Client: How does a nanobody grip a patch of strands and loops where greasy side chains lie among charged ones? My target is a thioesterase domain-containing protein from Penicillium, possibly just one domain of it.

Target: MMNSLLQGYRPTFKPHPLGREAESLLLLSPAQQMCYYNGKLFGGYIALLMDRIIADCCKPAVTAYLNTSYLQSVPPTAPILLRAWPDRVEGRKIFLKGSLQIPGKASQDWIEAVKTEALFIGPKDPE

Starting nanobody: DVQLQASGGGSVQAGGSLRLSCVASQNISDFRWMGWYRQVPGSQRERVALIIGDFTQYAGSVEGRFTISRDNAKNSIYLQMNNLKPEDSAVYYCRAVLDGDYWGQGTQVTVSS

A model of the two together, with the target as the first chain:
Amino acid sequence: MMNSLLQGYRPTFKPHPLGREAESLLLLSPAQQMCYYNGKLFGGYIALLMDRIIADCCKPAVTAYLNTSYLQSVPPTAPILLRAWPDRVEGRKIFLKGSLQIPGKASQDWIEAVKTEALFIGPKDPE
Amino acid sequence: DVQLQASGGGSVQAGGSLRLSCVASQNISDFRWMGWYRQVPGSQRERVALIIGDFTQYAGSVEGRFTISRDNAKNSIYLQMNNLKPEDSAVYYCRAVLDGDYWGQGTQVTVSS
């Protein structure tokens, strides 16, 4: 069930001129530490997390596309900082950006391991 | 309102030890995460140590020498600094993250050769 895949997912929100930004810090449980390749968090699961944080910026809009760039591998035991924010709105089209960050090892605070550019579509008739 | 008070800085010879403390005005279990940062004049603050629940991580330059810890009963985190080097001299700040960033006032650490 989706709830077990999102254990520990607890978004917080900040106002944004185009709506809201979302952020969630995750420490994955052992059951969530999915690896297709040893030592690297499964890319499909990463895409699930990115879709969720982005959707929380713009509910009830639905996903049209997620263009996800995997900039470096994500260790399954690393804390994951998910962020999403709207980029622009054109009618029902809501363009969003997402980021998955992990702690930096050198002097960097957090480094971006994954970035997503997304399009979500708002409802035709507001309810 | 969240308040953080850092203390424990001072002057020490190279090879010595110091323990920094950071006391929060509320339960530290409420924070999403906390950390210790340091800054020398003219540079950006750099993260020295991170604590999220039981997870800890250190900057490479201090790993093996510094230890971050927490005491929920005292609403505090600590930074035990051993085998100090002159390059560890800086103002040390604690940080707590909840709905925003909260920073302590800083405590000076000076390590003489």
């Amino acid at each position: 069930m989706m709830n077990s895949l999102l254990q520990g997912y607890r978004p917080t929100f900040k106002p944004h001129p185009l709506g809201r930004e979302a952020e969630s810090l995750l420490l994955l449980s052992p059951a969530q530490q999915m690896c297709y390749y040893n030592g690297k968090l499964f890319g499909g699961y990463i895409a699930l997390l990115m879709d969720r944080i982005i959707a929380d910026c713009c509910k009830p809009a639905v996903t049209a596309y997620l263009n996800t760039s995997y900039l470096q591998s994500v260790p399954p035991t690393a804390p994951i900082l998910l962020r999403a924010w709207p980029d622009r709105v054109e009618g029902r089209k809501i363009f969003l950006k997402g980021s998955l960050q992990i702690p930096g090892k050198a002097s960097q605070d957090w480094i971006e391991a994954v970035k997503t550019e997304a399009l979500f579509i708002g409802p035709k008739d507001p309810e | 309102d969240v308040q953080l008070q850092a203390s424990g800085g001072g002057s020490v010879q190279a090879g010595g030890s110091l323990r920094l403390s950071c006391v929060a005005s509320q339960n530290i279990s409420d924070f999403r995460w906390m950390g210790w940062y340091r800054q020398v004049p003219g540079s950006q603050r750099e993260r020295v140590a991170l604590i999220i629940g039981d997870f800890t991580q250190y900057a490479g330059s201090v790993e093996g020498r510094f230890t971050i810890s927490r005491d929920n009963a005292k609403n505090s985190i600590y930074l035990q600094m051993n085998n100090l080097k002159p390059e560890d001299s800086a103002v040390y700040y604690c940080r707590a993250v909840l709905d925003g960033d909260y920073w302590g006032q800083g405590t000076q650490v000076t390590v003489s050769s």

Consultant: It has to cover the nonpolar surface without stranding charges away from water. Every structure here, and every gain, loss or tie, is a computed estimate rather than a measurement. Numbering runs sequentially along each chain, not by an antibody scheme.

The starting design is the current lead. Its Trp33, Leu50, Ile52 and Phe55 cover the target's leucines, prolines and Trp110. Its Arg32 pairs with target Glu23, while its Tyr37, Arg47 and Arg95 engage target Asp109.

Client: What about swapping glutamine 57 to isoleucine and tyrosine 58 to aspartate in CDR2? Gln57 grazes target Pro103, Gly104 and Lys105, and Tyr58 brushes Lys105.

Consultant: The variant underperforms in silico by a wide margin, with no reliable pose. Such faint contacts don't explain so large a loss.

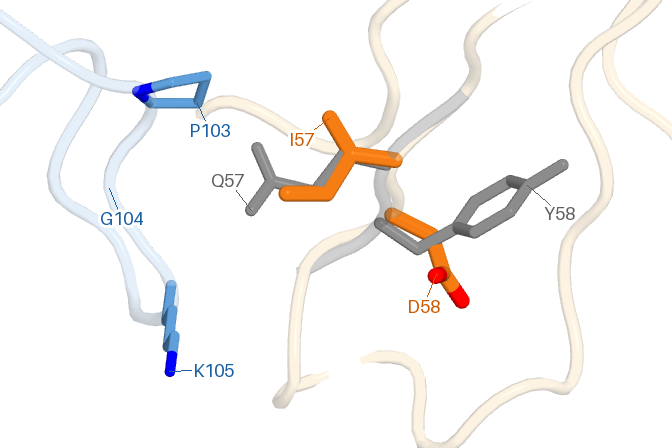
Glutamine 57 to isoleucine and tyrosine 58 to aspartate near target Pro103, Gly104 and Lys105, with old side chains gray, new ones orange and target residues blue. These views use one predicted model apiece and draw its polar contacts as dashes; the description keeps to bonds found in a majority of the models.

Client: And arginine 32 to isoleucine, glutamine 57 to isoleucine and tyrosine 58 to glutamate? Arg32, in CDR1, lies against target Glu23 and forms a salt bridge.

Consultant: This also falls far below the lead, and its placement is uncertain. Isoleucine cannot pair with a carboxylate, though any of these swaps could be responsible.

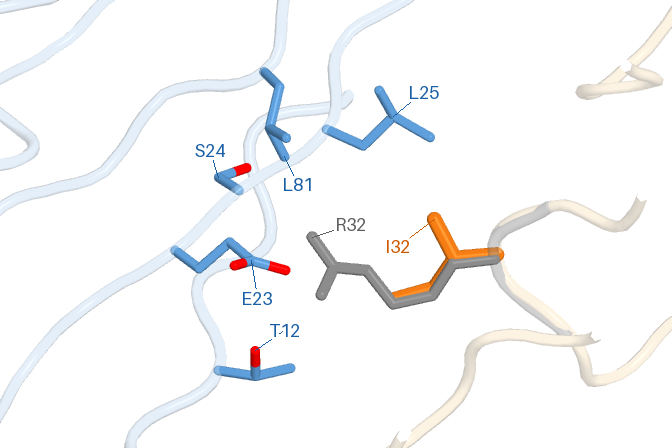
Arginine 32 to isoleucine near target Thr12, Glu23 and Leu25, overlaid on the lead's pose.

Client: Take tryptophan 33 to leucine, leucine 50 to tyrosine and glutamine 57 to glutamate. Trp33 rests on target Leu25 and Trp110, and Leu50 on Pro103.

Consultant: It underperforms heavily, and no dependable complex emerges. Losing the broad indole may uncover nonpolar surface, but that swap isn't isolated.

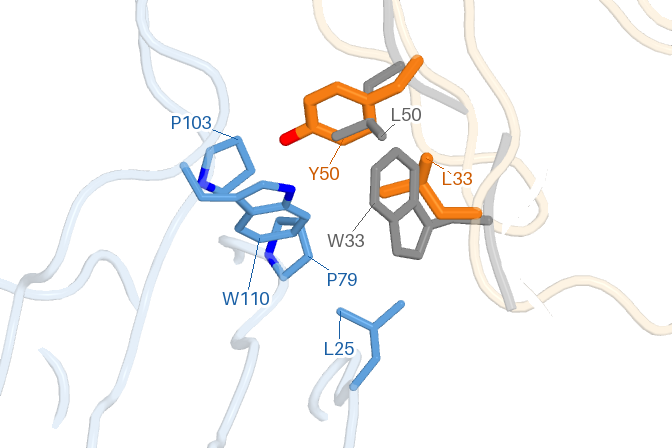
Tryptophan 33 to leucine and leucine 50 to tyrosine near target Leu25, Pro79, Pro103 and Trp110, overlaid on the lead's pose.

Client: What does glutamine 57 to phenylalanine do alone, at that light contact with the target's Gly104 loop?

Consultant: It sends the design far below the lead, without a settled pose. Perhaps this spot beside exposed backbone suits a neutral amide better than a hydrophobic ring.

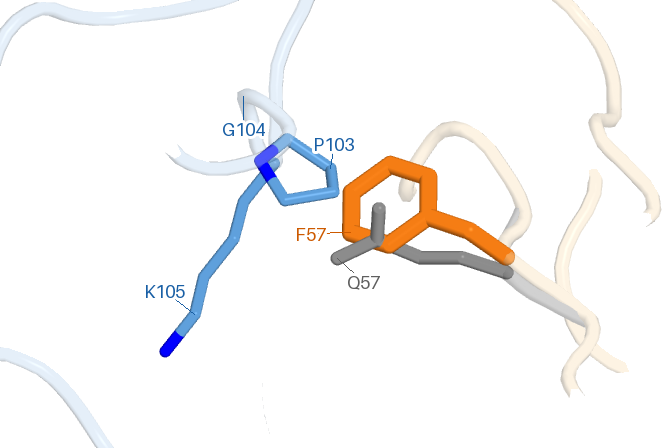
Glutamine 57 to phenylalanine beside target Pro103, Gly104 and Lys105, overlaid on the lead's pose.

Client: How about phenylalanine 55 to leucine? That CDR2 ring sits against target Leu27 and Pro79.

Consultant: The variant underperforms sharply in silico and cannot be placed reliably. Aromatic faces stack well on proline, so greasiness alone is probably not enough.

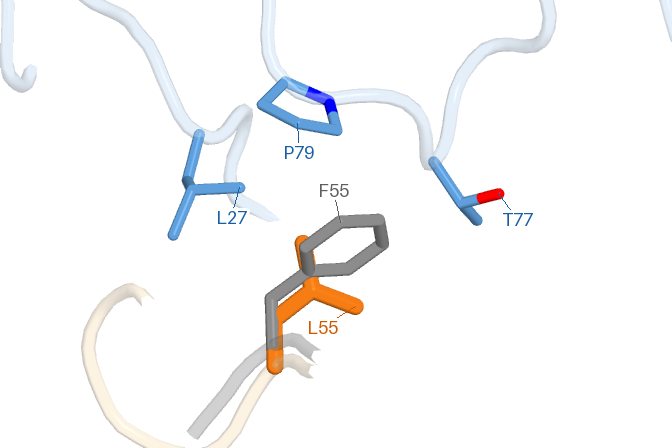
Phenylalanine 55 to leucine near target Leu27, Thr77 and Pro79, overlaid on the lead's pose.

Client: Consider isoleucine 52 to leucine with arginine 95 to serine. Ile52 nestles among target Leu25, Leu27 and Pro79, and Arg95, in CDR3, pairs with Asp109.

Consultant: Together they underperform greatly, leaving the docking unresolved. Altered branching, the lost charge or both could be the cause.

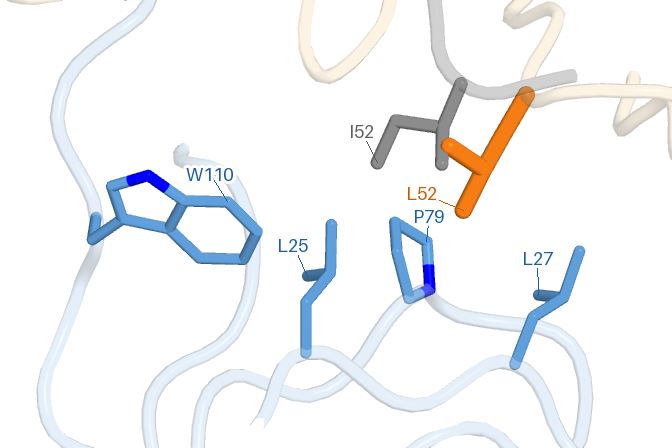
Isoleucine 52 to leucine near target Leu25, Leu27, Pro79 and Trp110.

Client: And arginine 32 to leucine with phenylalanine 55 to isoleucine, changing the partners of target Glu23 and of Leu27 and Pro79?

Consultant: That underperforms too, though less severely, again without a trustworthy pose. Removing both a polar partner and an aromatic face plausibly hurts, but I can't divide the cost.

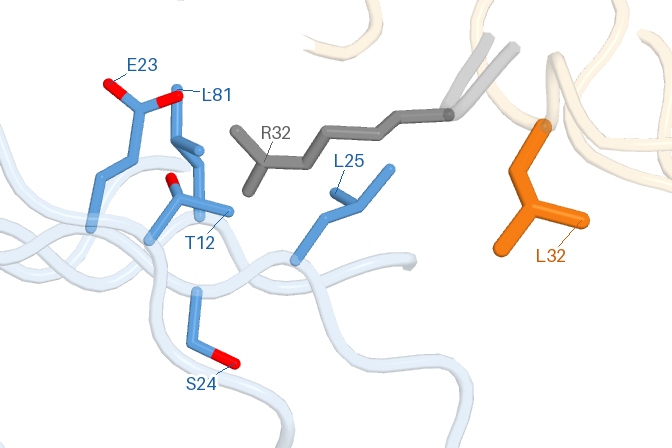
Arginine 32 to leucine near target Thr12, Glu23 and Leu25, overlaid on the lead's pose.

Client: What about glutamine 57 to isoleucine with valine 97 to leucine? Gln57 skims the target's Gly104 loop, and Val97, in CDR3, makes no lasting contact.

Consultant: The pair underperforms by a long way, with no clear binding mode. That fits a distaste for hydrophobic residues at 57, although Leu97 may contribute.

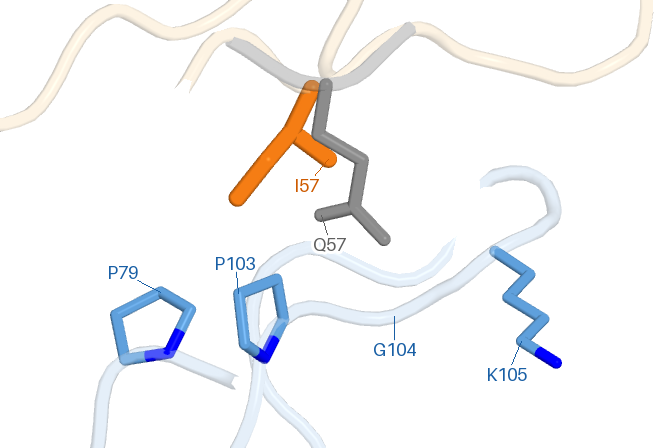
Glutamine 57 to isoleucine near target Pro79, Pro103, Gly104 and Lys105, overlaid on the lead's pose.

Client: Suppose the only swap is arginine 95 to tyrosine, at the salt bridge to target Asp109.

Consultant: The variant drops far behind and yields no credible pose. A rigid, neutral ring may be a poor substitute for a flexible cation here, whether or not the bridge itself matters.

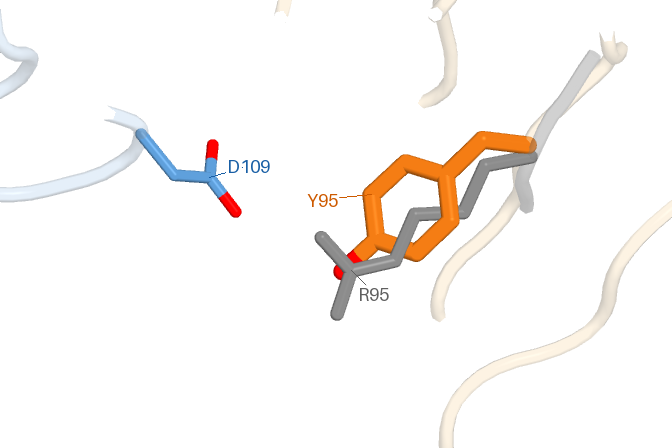
Arginine 95 to tyrosine near target Asp109, overlaid on the lead's pose.

Client: And tyrosine 58 to arginine, where the ring only brushes target Lys105?

Consultant: It plainly underperforms in silico. Arg58 hydrogen-bonds to target Gln108, but the nanobody docks differently, and the new bond apparently doesn't make up for the rearrangement.

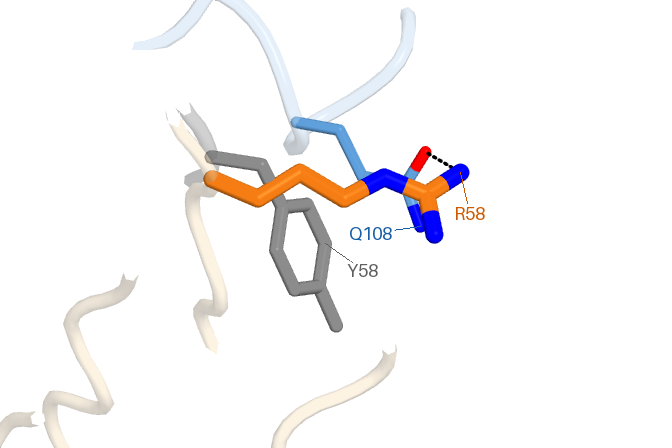
Tyrosine 58 to arginine near target Gln108, with the old binder laid onto the new pose.

Client: What happens with leucine 50 to valine, at the CDR2 contact with target Pro103?

Consultant: It underperforms markedly, and the pose becomes unreliable. Valine may simply be too short to reach the target.

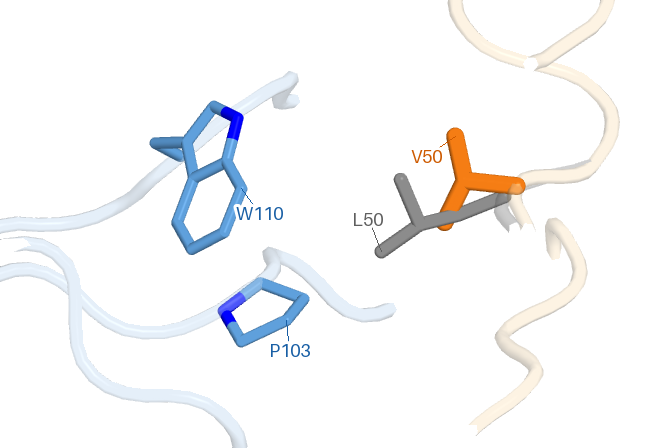
Leucine 50 to valine near target Pro103 and Trp110, overlaid on the lead's pose.

Client: Then leucine 50 to tyrosine with isoleucine 52 to valine? The originals cover target Pro103 and the Leu25, Leu27 and Pro79 cluster, respectively.

Consultant: This lands far below the lead, with no convincing placement. Tyrosine might crowd its site while valine leaves a gap, but neither is tested alone.

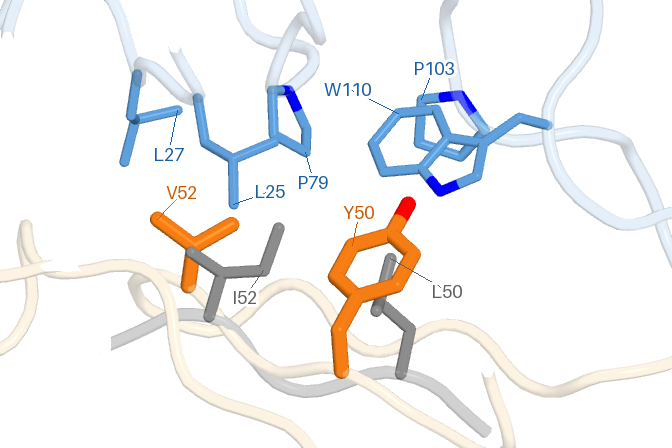
Leucine 50 to tyrosine and isoleucine 52 to valine near target Leu25, Leu27, Pro79, Pro103 and Trp110.

Client: How about leucine 50 to arginine, valine 97 to arginine and leucine 98 to tryptophan? Leu50 touches target Pro103, while the CDR3 pair has no persistent contact.

Consultant: This variant outperforms in silico and becomes the current lead, carrying all three swaps forward. Arg50 lies along target Asp109 and hydrogen-bonds to its backbone, while Arg97 and Trp98 find no steady partner.

Elsewhere, binder Ile52 trades target Leu27 for Trp110, Phe55 gains Pro103, and Gln57 bonds to the Gly104 backbone. Binder Arg47 loses its packing and backbone bond with Asp109. Arginine's reach and polar tip may suit position 50, but the credit belongs to the set.

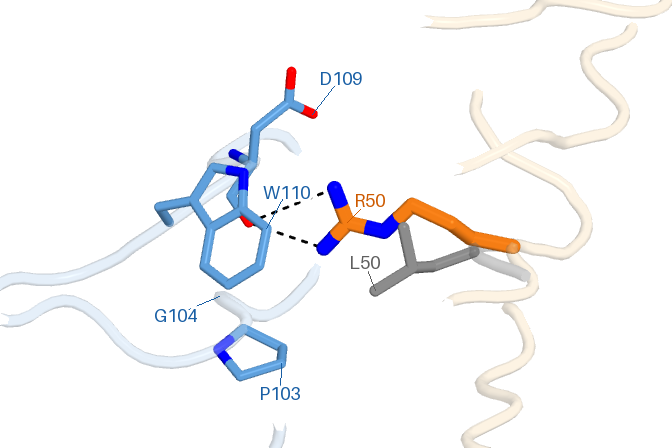
Leucine 50 to arginine near target Pro103, Gly104, Asp109 and Trp110.

Client: What about arginine 32 to glutamine? In this lead, Arg32 hydrogen-bonds to target Thr12, besides lying against Glu23 and pairing with its charge.

Consultant: The swap outperforms, so Gln32 joins the current lead. It hydrogen-bonds to target Glu23 and Trp110 and nestles against Leu81 and Trp110. The salt bridge is evidently dispensable, and a slimmer polar side chain may fit better.

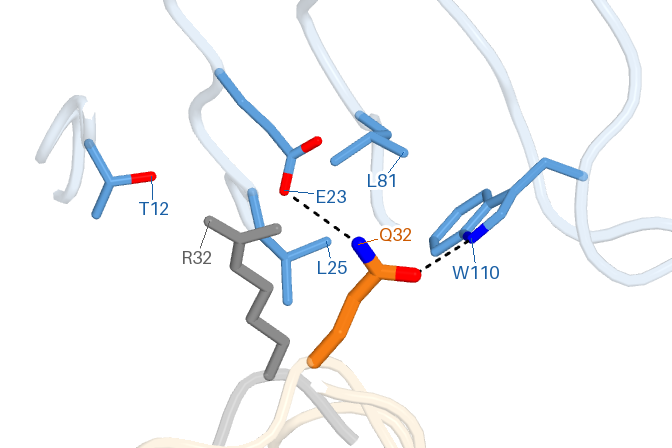
Arginine 32 to glutamine among target Thr12, Glu23, Leu25, Leu81 and Trp110.

Client: Take isoleucine 52 to leucine, phenylalanine 55 to valine and glutamine 57 to leucine. Ile52 and Phe55 now share target Pro79 and Pro103, Ile52 also touches Leu25, and Gln57 bonds to the Gly104 backbone.

Consultant: The variant underperforms drastically, with no dependable pose. It reshapes the nonpolar contact and removes a hydrogen-bonding side chain, and either could matter.

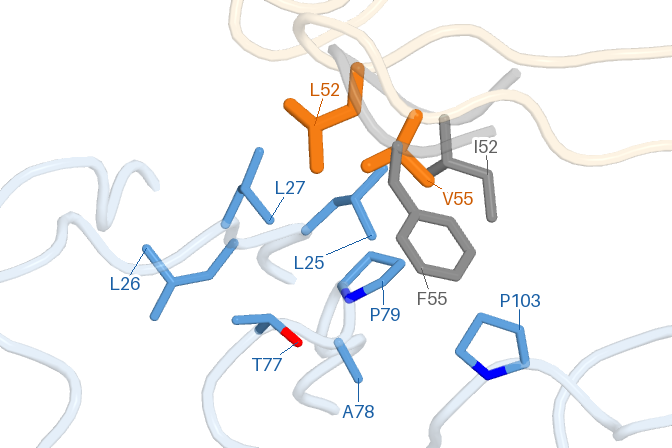
Isoleucine 52 to leucine and phenylalanine 55 to valine near target Leu25, Leu27, Pro79 and Pro103.

Client: And glutamine 32 to lysine with arginine 95 to lysine? Gln32 touches target Glu23, Leu81 and Trp110, while Arg95 pairs with Asp109.

Consultant: The pair outperforms in silico and becomes the current lead. The pose shifts, and Lys32 forms a salt bridge with target Glu23, hydrogen-bonds to its backbone and to Thr12, and lies against both residues and Leu25. Lys95 has no steady contact, so the bridge from 95 isn't essential here.

Binder Asp30 gains a salt bridge to target Arg10, Trp33 gains Leu81, and Arg50 gains Trp110. Lost are Trp33's contact with Asp109, Arg50's bond to its backbone, and Arg47's bond to the Gly104 backbone. Lysine's slender stem and charged tip may suit position 32, though neither swap is isolated.

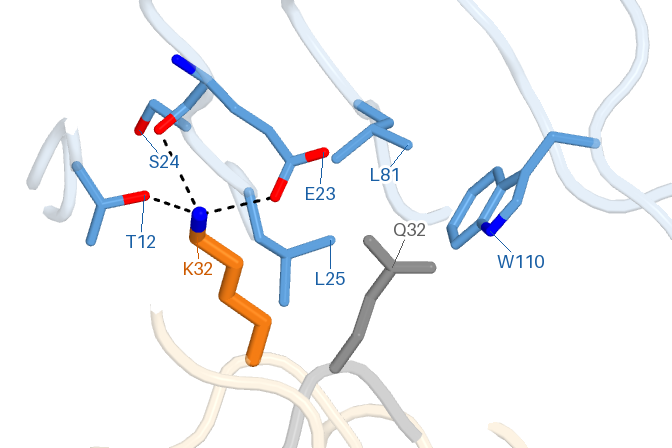
Glutamine 32 to lysine among target Thr12, Glu23, Leu25, Leu81 and Trp110.

Client: Which design is best overall?

Consultant: That last one, with Lys32, Arg50, Lys95, Arg97 and Trp98. It far outperforms the start in silico, with a confidently predicted interface.

Final nanobody: DVQLQASGGGSVQAGGSLRLSCVASQNISDFKWMGWYRQVPGSQRERVARIIGDFTQYAGSVEGRFTISRDNAKNSIYLQMNNLKPEDSAVYYCKARWDGDYWGQGTQVTVSS

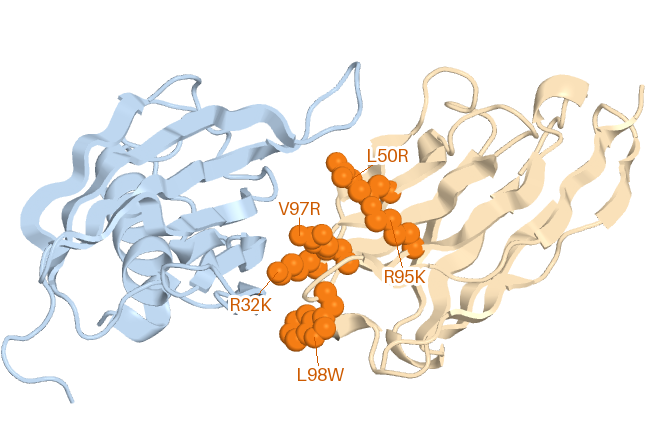
The final complex, with the target pale blue, the binder pale orange and side chains that differ from the start as orange spheres.

Client: So what does this target want from a binder?

Consultant: The predictions favor a nonpolar core of binder Trp33, Ile52 and Phe55 over target Leu25, Pro79, Leu81, Pro103 and Trp110, with Arg50 also lying against Trp110.

Around it, they favor polar partners. Position 32 does best with a slim hydrogen-bonding side chain, lysine or glutamine, facing target Glu23. Binder Gln57 and Arg47 meet the target backbone at Gly104 and Gln108, and Asp30 pairs with Arg10. In the final pose, binder Arg97 also pairs with Glu23, while Trp98 and Asp99 rest on Thr12.

Single swaps argue against valine at 50, leucine at 55, phenylalanine at 57, arginine at 58 and tyrosine at 95. Changing Trp33 or Ile52, or making position 32 hydrophobic, also looks unfavorable, though that evidence comes only from combined swaps.